The target is a toxin from Phaeobacter, or possibly one domain of it: MGQPDPLSLYLTPKAQSDLEEVWLYSVRTWGREQADLYLDTLEQVFETLCYLPELAREYTEISPAVRMHQTGQHVVIYQAQADHLAVIRILGVRQNWRGVIRALDA

The starting binder is an antibody Fv with a heavy and a light chain: VH: EVQLQQSGVELVRAGSSVKMSCKASGYSFTRGYINWVKQRPGQGLEWIGYNDAGSGVTAYNEKFKGKTTLTVDKSSSTAYMQLRSLTSEDSAVYFCARSLRLFMPGLLDYWGQGTTLTVSS VL: DIQMTQIPSSLSASLGDRVSISCRASQDINNRLNWYQQKPDGTIKLLIYFANFLQSGVPSRFSGSGSGTDYSLTISNLEQEDIATYFCQQTYSYPFTFGGGTKLEIK

Co-folded model of the target and the binder:
Amino acid sequence: MGQPDPLSLYLTPKAQSDLEEVWLYSVRTWGREQADLYLDTLEQVFETLCYLPELAREYTEISPAVRMHQTGQHVVIYQAQADHLAVIRILGVRQNWRGVIRALDA
Amino acid sequence: EVQLQQSGVELVRAGSSVKMSCKASGYSFTRGYINWVKQRPGQGLEWIGYNDAGSGVTAYNEKFKGKTTLTVDKSSSTAYMQLRSLTSEDSAVYFCARSLRLFMPGLLDYWGQGTTLTVSS
Amino acid sequence: DIQMTQIPSSLSASLGDRVSISCRASQDINNRLNWYQQKPDGTIKLLIYFANFLQSGVPSRFSGSGSGTDYSLTISNLEQEDIATYFCQQTYSYPFTFGGGTKLEIK
């Protein structure tokens, strides 16, 4: 028998925009092939989170709470819903992501 | 190698429905979207919508929402488009095309060969 | 919907020429602009994305430029295989929309 069914992946429109910016930066910095490989790495992280949605602890300073998972140069901000994993934002590790998260709550 | 193989030519009567297919190979089907695009003879291209091949979530061009149903079958790596209540305005070539979920949904980096639909009165 | 206006609708040029095709959006699309080539047999392929990034396998004689609402595709050193219809497409907002196309013929 195959693996248990993971949650379905959903990217918010803002997370989609974040991914476009990640890819653009990666192409300018490392070139097209390396940028594509980095996005493959992010896909693997999202698959892992879809199988293990509670891997990261909740950050309850905002409502509704989010989970934050660091991978390489980025922090994946997500929520585990009943039937899907919602990726809210993808922000750089050196970015003021705490400020960004609090602004979402304001 | 990425390939999108579309079903063959369709000749159907007005008022009926048709379901055409797009079988994907050469990549992980659930990582992308399958988009559908209409081209009437001698005319430009119209984006119909897409399915997220992993989640099944759809996006439709509002113009086509009442006309089309987009579905995917993950086990066969095949996307389907059903057109209902066919009229002569639906006679066109219909393309499926891939975009990757983690990039830009409407960036169509690989295209199928097209399915020609002719609706007769 | 964002309207994409493509000029010219048809174009005739000689082998070795340099040609440019214009694409204008009805609003700022922030370089979310792609170019596609449709060969006479009907097959379509991506040429350029994000206004000026060349797709893998596409000859460097193709280039894209522009920003905001005004974009162009330039084909330098035209070859016989460049006989095709060219379409621009915006992906800034739903629904994704295409220009009307430019049919290129070689004299």
């Amino acid at each position: 028998m195959g693996q248990p069914d993971p949650l379905s992946l959903y990217l918010t429109p803002k997370a989609q925009s974040d991914l476009e910016e990640v890819w653009l930066y990666s192409v300018r910095t490392w070139g097209r092939e390396q940028a594509d490989l980095y996005l493959d790495t992010l896909e693997q992280v999202f698959e892992t989170l879809c199988y293990l949605p509670e891997l990261a602890r909740e950050y309850t300073e905002i409502s509704p709470a989010v989970r934050m998972h660091q991978t390489g140069q980025h922090v994946v901000i997500y929520q585990a819903q009943a039937d899907h994993l919602a990726v809210i934002r993808i922000l750089g590790v050196r970015q003021n992501w705490r400020g960004v998260i609090r602004a979402l709550d304001a | 190698e990425v390939q999108l193989q579309q079903s063959g030519v369709e000749l159907v009567r007005a008022g009926s429905s048709v379901k055409m297919s797009c079988k994907a190979s050469g990549y992980s089907f659930t990582r992308g979207y399958i988009n559908w695009v209409k081209q009437r003879p001698g005319q430009g291209l119209e984006w119909i919508g897409y399915n997220d091949a992993g989640s099944g979530v759809t996006a439709y061009n509002e113009k086509f929402k009442g006309k089309t149903t987009l579905t995917v079958d993950k086990s066969s790596s095949t996307a389907y488009m059903q057109l209902r209540s066919l009229t002569s305005e639906d006679s066109a070539v219909y393309f499926c095309a891939r975009s990757l979920r983690l990039f830009m949904p409407g960036l169509l980096d690989y295209w199928g060969q097209g399915t020609t639909l002719t609706v007769s009165s | 919907d964002i309207q994409m206006t493509q000029i010219p609708s048809s174009l005739s040029a000689s082998l070795g020429d340099r040609v440019s095709i214009s694409c204008r959006a009805s609003q700022d699309i922030n370089n979310r602009l792609n170019w596609y080539q449709q060969k006479p047999d009907g097959t379509i392929k991506l040429l350029i994305y994000f206004a000026n990034f060349l797709q893998s396998g596409v000859p460097s004689r193709f280039s894209g430029s522009g920003s905001g609402t005004d974009y162009s595709l330039t084909i330098s050193n035209l070859e016989q295989e460049d006989i095709a219809t060219y379409f621009c497409q915006q992906t800034y907002s739903y629904p994704f929309t295409f220009g009307g196309g430019t049919k290129l013929e070689i004299k």

The site combines a strand, S8 to L11, with helical residues from Q16 to E47. It offers hydrophobic side chains, including L9, L11, L19, W23, L39 and F46, alongside the acids E20, E21, D36, D40, E43 and E47. At the start, CDR-H3 lies across the middle of this surface, and the light chain meets the stretch from E20 to target R32.

Binder residues are labelled heavy or light and numbered sequentially along each chain; unlabelled residues belong to the target. All structures and effects on binding described here are computed, not measured. Each trial is compared with the parent, the best design up to that point.

## Trial 1: heavy I34M

Heavy I34, in CDR-H1, has no lasting contact with the target and is changed to methionine. Predicted affinity is about the same, so the parent stands.

The methionine also stays off the target, although heavy L102 picks up packing against L11. An exchange of hydrophobic side chains away from the binding surface seems to matter little.

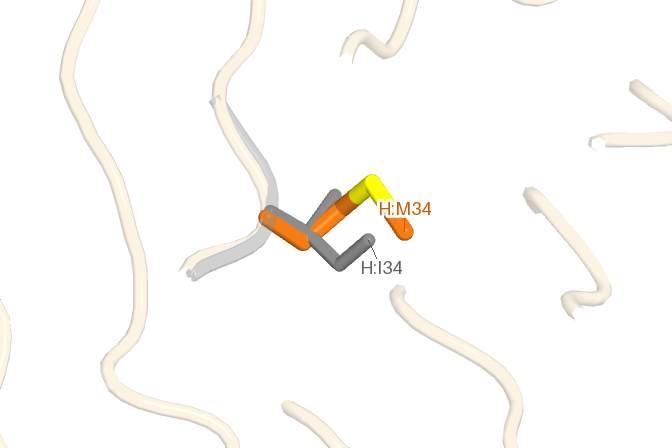
Heavy I34M, with the old binder laid onto the new pose and no target residue near enough to draw; close-ups show the old side chain in gray, the new one in orange and target residues in blue. Each close-up shows one of several predicted models, with close polar atoms joined by dashes; the text follows the consensus of the predictions, so the two can differ.

## Trial 2: light R32L

Light R32, in CDR-L1, forms salt bridges with E20 and E21. This trial puts leucine in its place. The change is strongly disfavored by the calculation and is dropped.

The variant yields no reliable pose, so its contacts cannot be described. Leucine has no charge with which to pair with the glutamates, and losing that pairing probably removes an anchor for the light chain.

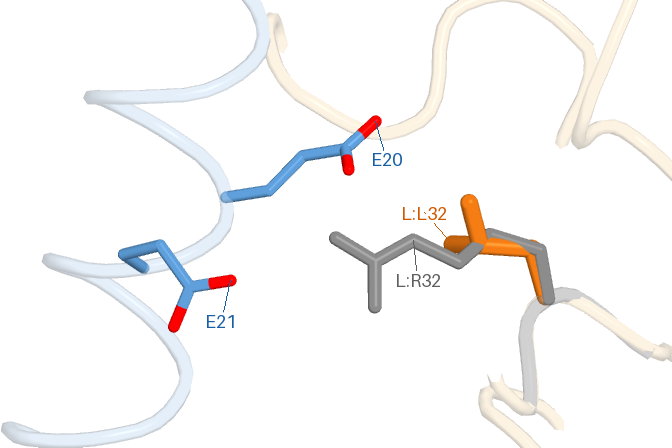
Light R32L beside target E20 and E21, with the variant laid onto the earlier design's pose.

## Trial 3: heavy D52F and heavy L107N

Heavy D52, in CDR-H2, only grazes L9, and heavy L107, in CDR-H3, has no steady contact. They become phenylalanine and asparagine, respectively. Together the changes are expected to enhance affinity greatly, and both pass into the new parent.

Heavy F52 packs against L9, while heavy N107 remains off the target. Nearby, heavy L102 gains packing with L9 and L11, and heavy R101 gains a salt bridge to D40. An aromatic ring is a more natural neighbor for leucine than a carboxylate is, which offers a plausible explanation. Neither change is tried alone, however, and the asparagine could contribute by reshaping CDR-H3, so the credit belongs to the pair.

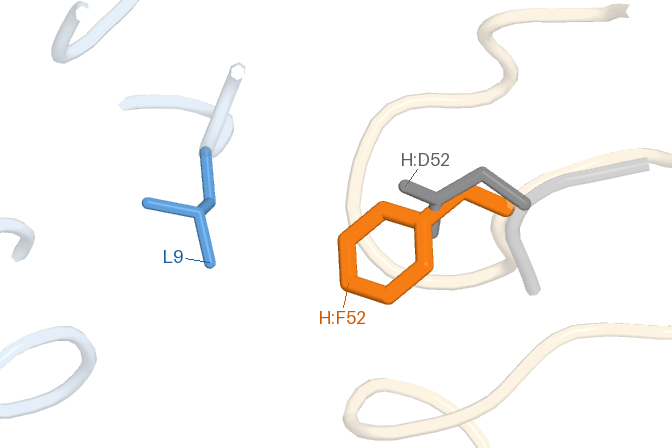
Heavy D52F with target L9.

## Trial 4: heavy L100S

Serine replaces heavy L100, a CDR-H3 residue that brushes E43. The calculation shows no clear preference, and the parent keeps its leucine.

The serine makes no steady contact. Heavy L102 gives up its packing on L9 but gains a backbone hydrogen bond to Q16, and heavy P105 settles against Q16 as well. These shifts may offset one another, and the leucine's bulk appears dispensable.

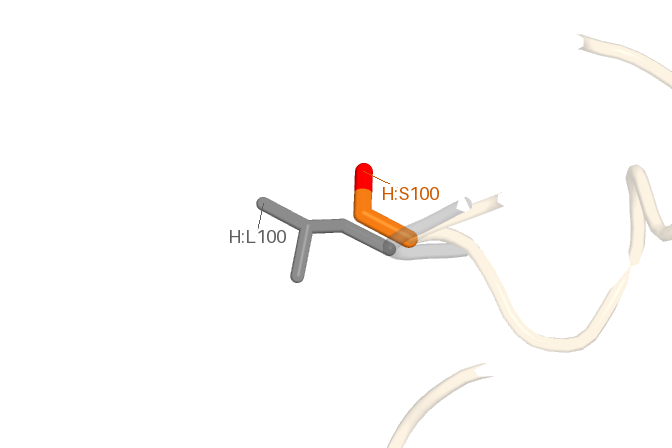
Heavy L100S, with no target residue close enough to be drawn.

## Trial 5: heavy S99G

Heavy S99 lies at the start of CDR-H3, with no regular contact with the target, and is changed to glycine. Predicted affinity is higher. The glycine is carried forward, joining heavy F52 and heavy N107 in the parent.

Glycine makes no target contact either, and heavy R101 loses a hydrogen bond to the backbone of D36, so the contacts do not explain the gain. Glycine permits backbone angles that other residues resist, and it may let the loop sit more comfortably.

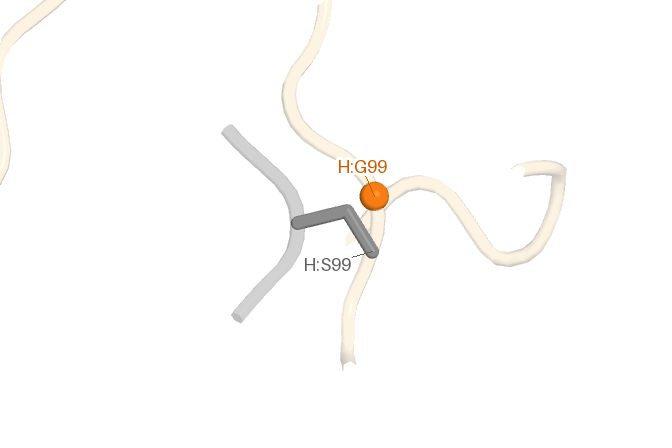
Heavy S99G, with no target residue within drawing range.

## Trial 6: heavy Y50F and light Y49N

Heavy Y50, in CDR-H2, has no steady contact and becomes phenylalanine. Light Y49, a framework residue that packs against W23 and hydrogen-bonds to target R32, becomes asparagine. The combination is expected to reduce affinity, and neither change is kept.

Light N49 only skims W23 and lacks the hydrogen bond, while heavy F50 stays off the target. Light F53 gains packing on L24, but CDR-H2 loses contacts along the strand: heavy F52 with L9, heavy G54 with S8 and heavy V57 with Y10. The small amide is probably a poor substitute for a ring against tryptophan. Yet heavy Y50F lies in the very loop that lets go, so either change could be responsible.

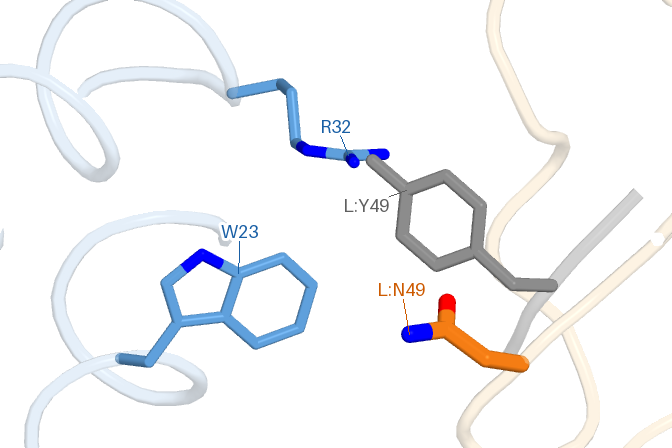
Light Y49N with target W23 and R32.

## Trial 7: light R32K

In the current parent, light R32 forms a salt bridge with E20. Here it is changed to lysine. Predicted affinity holds roughly level, and the arginine stays.

Lysine makes the same salt bridge. Set beside the leucine of trial 2, this suggests that the position needs a positive charge that can reach E20, with no special demand for arginine's guanidinium group.

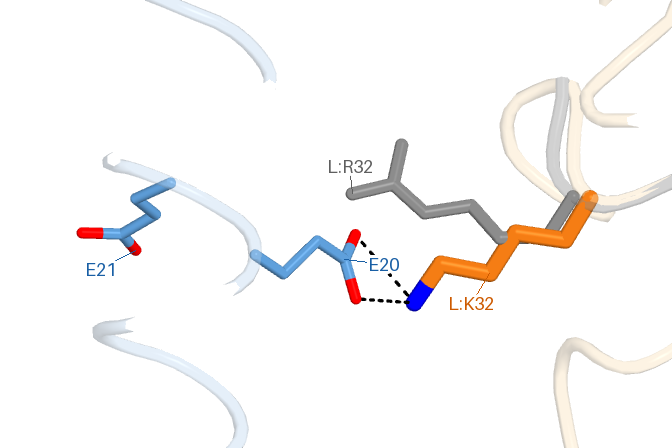
Light R32K with target E20 and E21.

## Trial 8: light N30S and light R32K

This trial pairs lysine at light R32, the partner of E20, with serine at light N30, a CDR-L1 residue with no lasting contact. The pair is neither favored nor disfavored by the calculation, and the parent is unchanged.

Light K32 again pairs with E20, and light S30 stays clear of the target. Since lysine alone is also neutral, the exchange of small polar residues at light position 30 appears to add little.

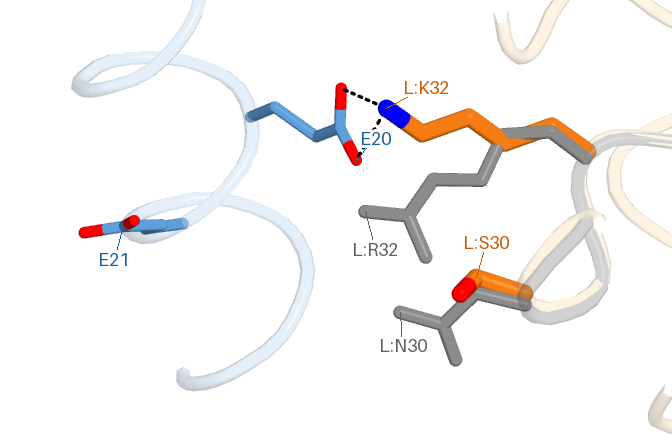
Light R32K and light N30S, with target E20 and E21.

## Trial 9: heavy F103Y

Heavy F103, in CDR-H3, packs against L19, E20, W23 and L39. Changing it to tyrosine adds a hydroxyl to the ring. Predicted affinity is lower, so the phenylalanine is retained.

The tyrosine keeps those neighbors and also touches Q16, while light Y49 loses its hydrogen bond to target R32. A likely reason is that the hydroxyl enters largely hydrophobic surroundings without gaining a hydrogen bond to repay the loss of its water. Touching more of the target does not necessarily mean a better fit.

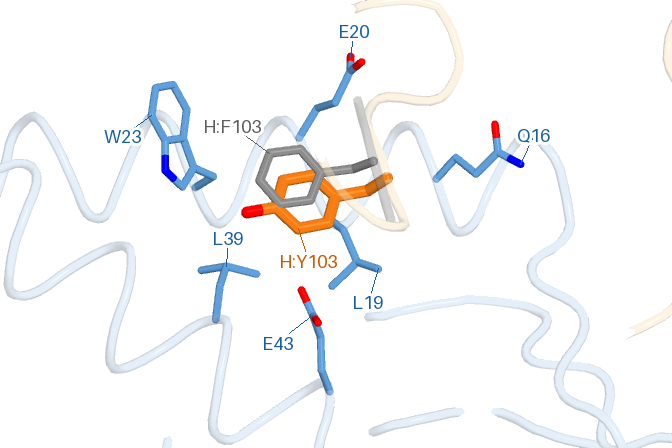
Heavy F103Y among target Q16, L19, E20, W23, L39 and E43.

## Trial 10: heavy A53P

Proline replaces heavy A53, a CDR-H2 residue without a steady target contact. No appreciable change in affinity is expected, and the proline is not adopted.

It makes no contact of its own, and the framework residue heavy K74 loses a hydrogen bond to S8. The loop seems to tolerate the stiffer backbone, and that peripheral bond is probably worth little.

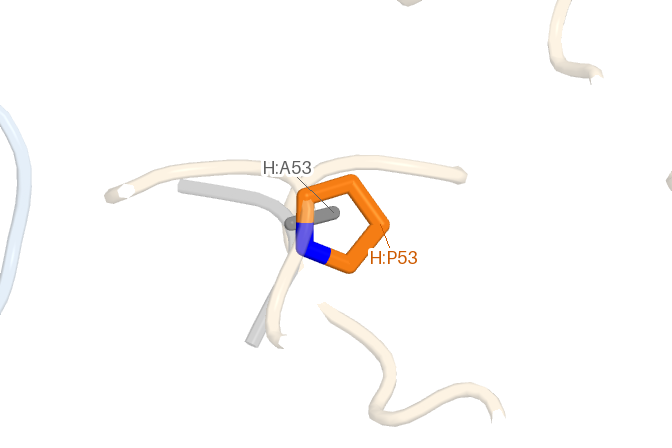
Heavy A53P, with no target residue near enough to show.

## Trial 11: heavy R101W

Heavy R101 reaches from CDR-H3 to form salt bridges with D36, D40 and E43. It is changed to tryptophan. Predicted affinity is much lower, and the parent keeps the arginine.

The tryptophan packs against the same acids and L39, but cannot balance their charge. Other contacts also disappear: heavy R31 with E47, heavy Y33 with Q16 and heavy F52 with L9. Covering an acidic cluster with a bulky neutral ring probably costs both the electrostatic attraction and the seating of neighboring loops.

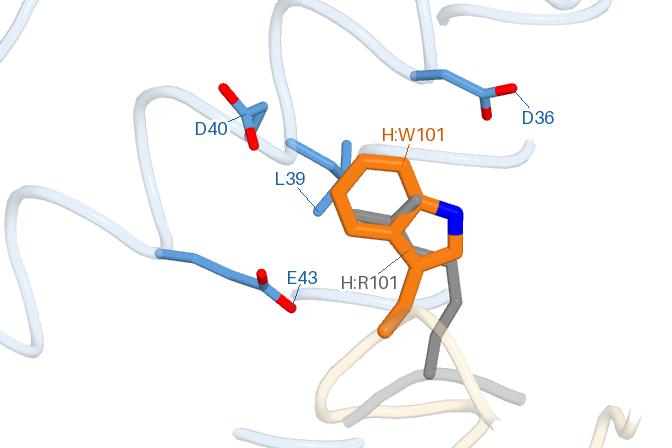
Heavy R101W with target D36, L39, D40 and E43.

## Trial 12: heavy R31L

Heavy R31, in CDR-H1, packs against E43 and E47, forms salt bridges with both, and hydrogen-bonds to the backbone of E43. The trial substitutes leucine. The calculation rates it about even with the parent, which stands.

Leucine retains only the packing on E47. The contacts alone do not explain why so little is lost. These salt bridges may be exposed enough for water to replace them cheaply, and heavy R101 is still available to pair with E43.

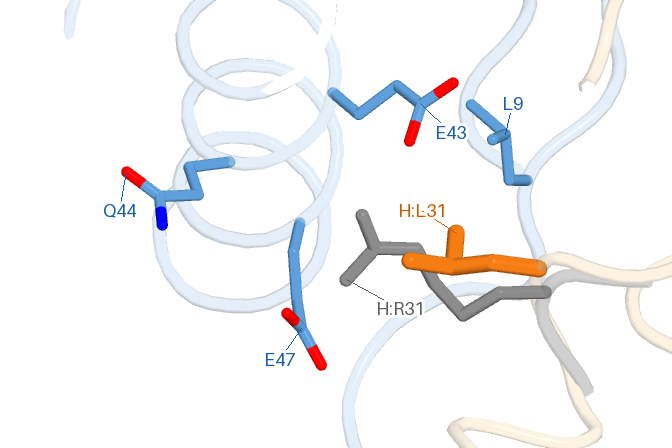
Heavy R31L with target L9, E43, Q44 and E47.

## Trial 13: heavy P105R

Heavy P105, in CDR-H3, makes only glancing contact with Q16 and is changed to arginine. The change is expected to reduce affinity sharply and is set aside.

The arginine hydrogen-bonds to Q16, as does the backbone of heavy F103, and heavy R101 and heavy L102 gain packing on D36 and L19, respectively. Meanwhile heavy Y33 loses its bond to Q16, heavy F52 leaves L9, and the backbone of heavy G54 releases S8. Proline may hold CDR-H3 in shape, or the long arginine may push the other heavy-chain loops away from the target.

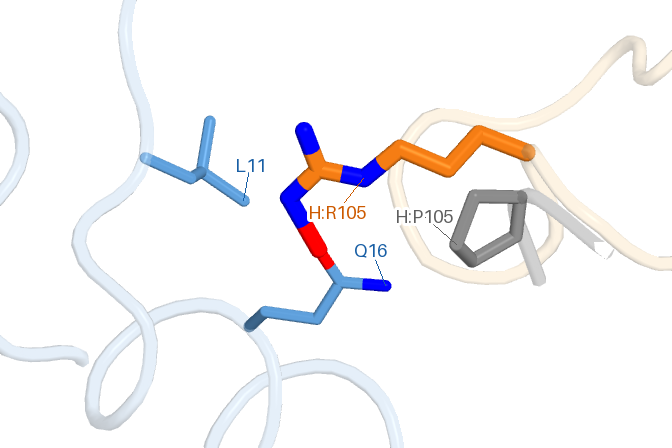
Heavy P105R with target L11 and Q16.

## Trial 14: light R32K and light N52S

Light R32, salt-bridged to E20, becomes lysine, and light N52, a CDR-L2 residue with no steady contact, becomes serine. Predicted affinity is essentially unchanged, and neither change is carried forward.

The lysine preserves the bridge to E20, and the serine stays off the target. As with light position 30, there seems to be little to gain from this polar exchange.

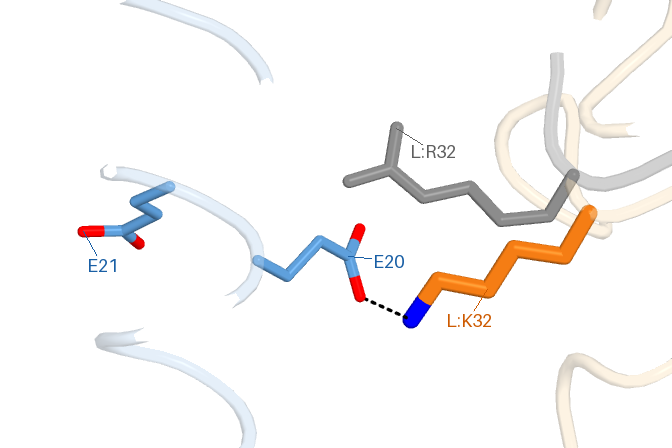
Light R32K with target E20 and E21.

## Trial 15: light L54Q

Light L54, in CDR-L2, hydrogen-bonds through its backbone to target R32. Glutamine takes its place. The calculation treats the two about equally, so the leucine remains.

Light Q54 makes the same backbone bond. Because that contact does not use the side chain, it is plausible that either residue serves.

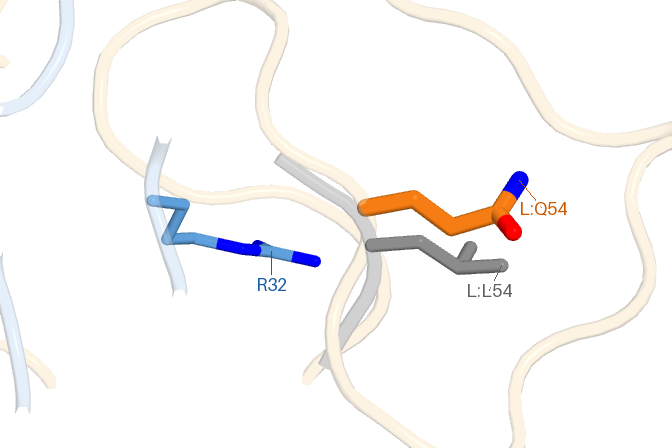
Light L54Q with target R32.

## The final design

The best design overall is the one from trial 5: VH: EVQLQQSGVELVRAGSSVKMSCKASGYSFTRGYINWVKQRPGQGLEWIGYNFAGSGVTAYNEKFKGKTTLTVDKSSSTAYMQLRSLTSEDSAVYFCARGLRLFMPGNLDYWGQGTTLTVSS VL: DIQMTQIPSSLSASLGDRVSISCRASQDINNRLNWYQQKPDGTIKLLIYFANFLQSGVPSRFSGSGSGTDYSLTISNLEQEDIATYFCQQTYSYPFTFGGGTKLEIK

It differs from the start by heavy D52F, heavy S99G and heavy L107N. Its predicted affinity is much higher than the starting binder's, though the modelled interface carries only moderate confidence.

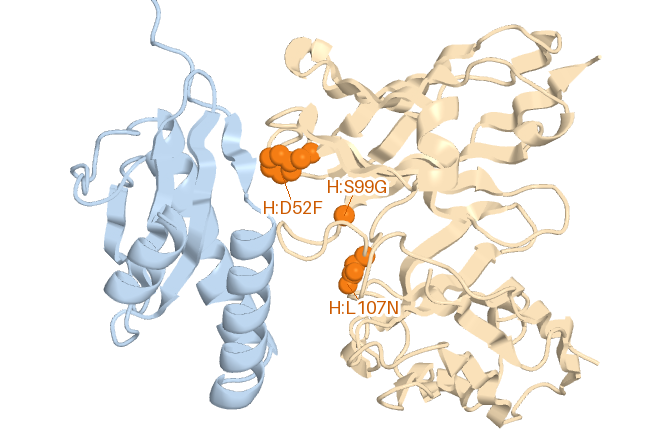
The whole final complex, with the target in pale blue, the binder in pale orange and the side chains that differ from the start as orange spheres.

## What the target wants

The predictions favor a hydrophobic center flanked by well-placed positive charges. Heavy L102 covers L11 and F46, and heavy F103 sits among L19, W23 and L39, where phenylalanine is preferred to tyrosine. Heavy R101 meets D36, D40 and E43, and light position 32 meets E20 with either arginine or lysine. The charge of heavy R31 appears optional.

Aromatic rings line the edges, with heavy F52 on L9 and light Y49, F50 and F53 around W23. The evidence for heavy F52 and light Y49 comes from paired changes, and light F50 and F53 are untested. Within CDR-H3, the calculation favors glycine at heavy position 99 and proline over arginine at 105, while heavy N107 is supported only together with heavy F52.

The changes to avoid, by these predictions, are hydrophobic replacements for heavy R101 or light R32, a hydroxyl on heavy F103, and new contacts that come at the expense of CDR-H2's hold on the strand from S8 to Y10.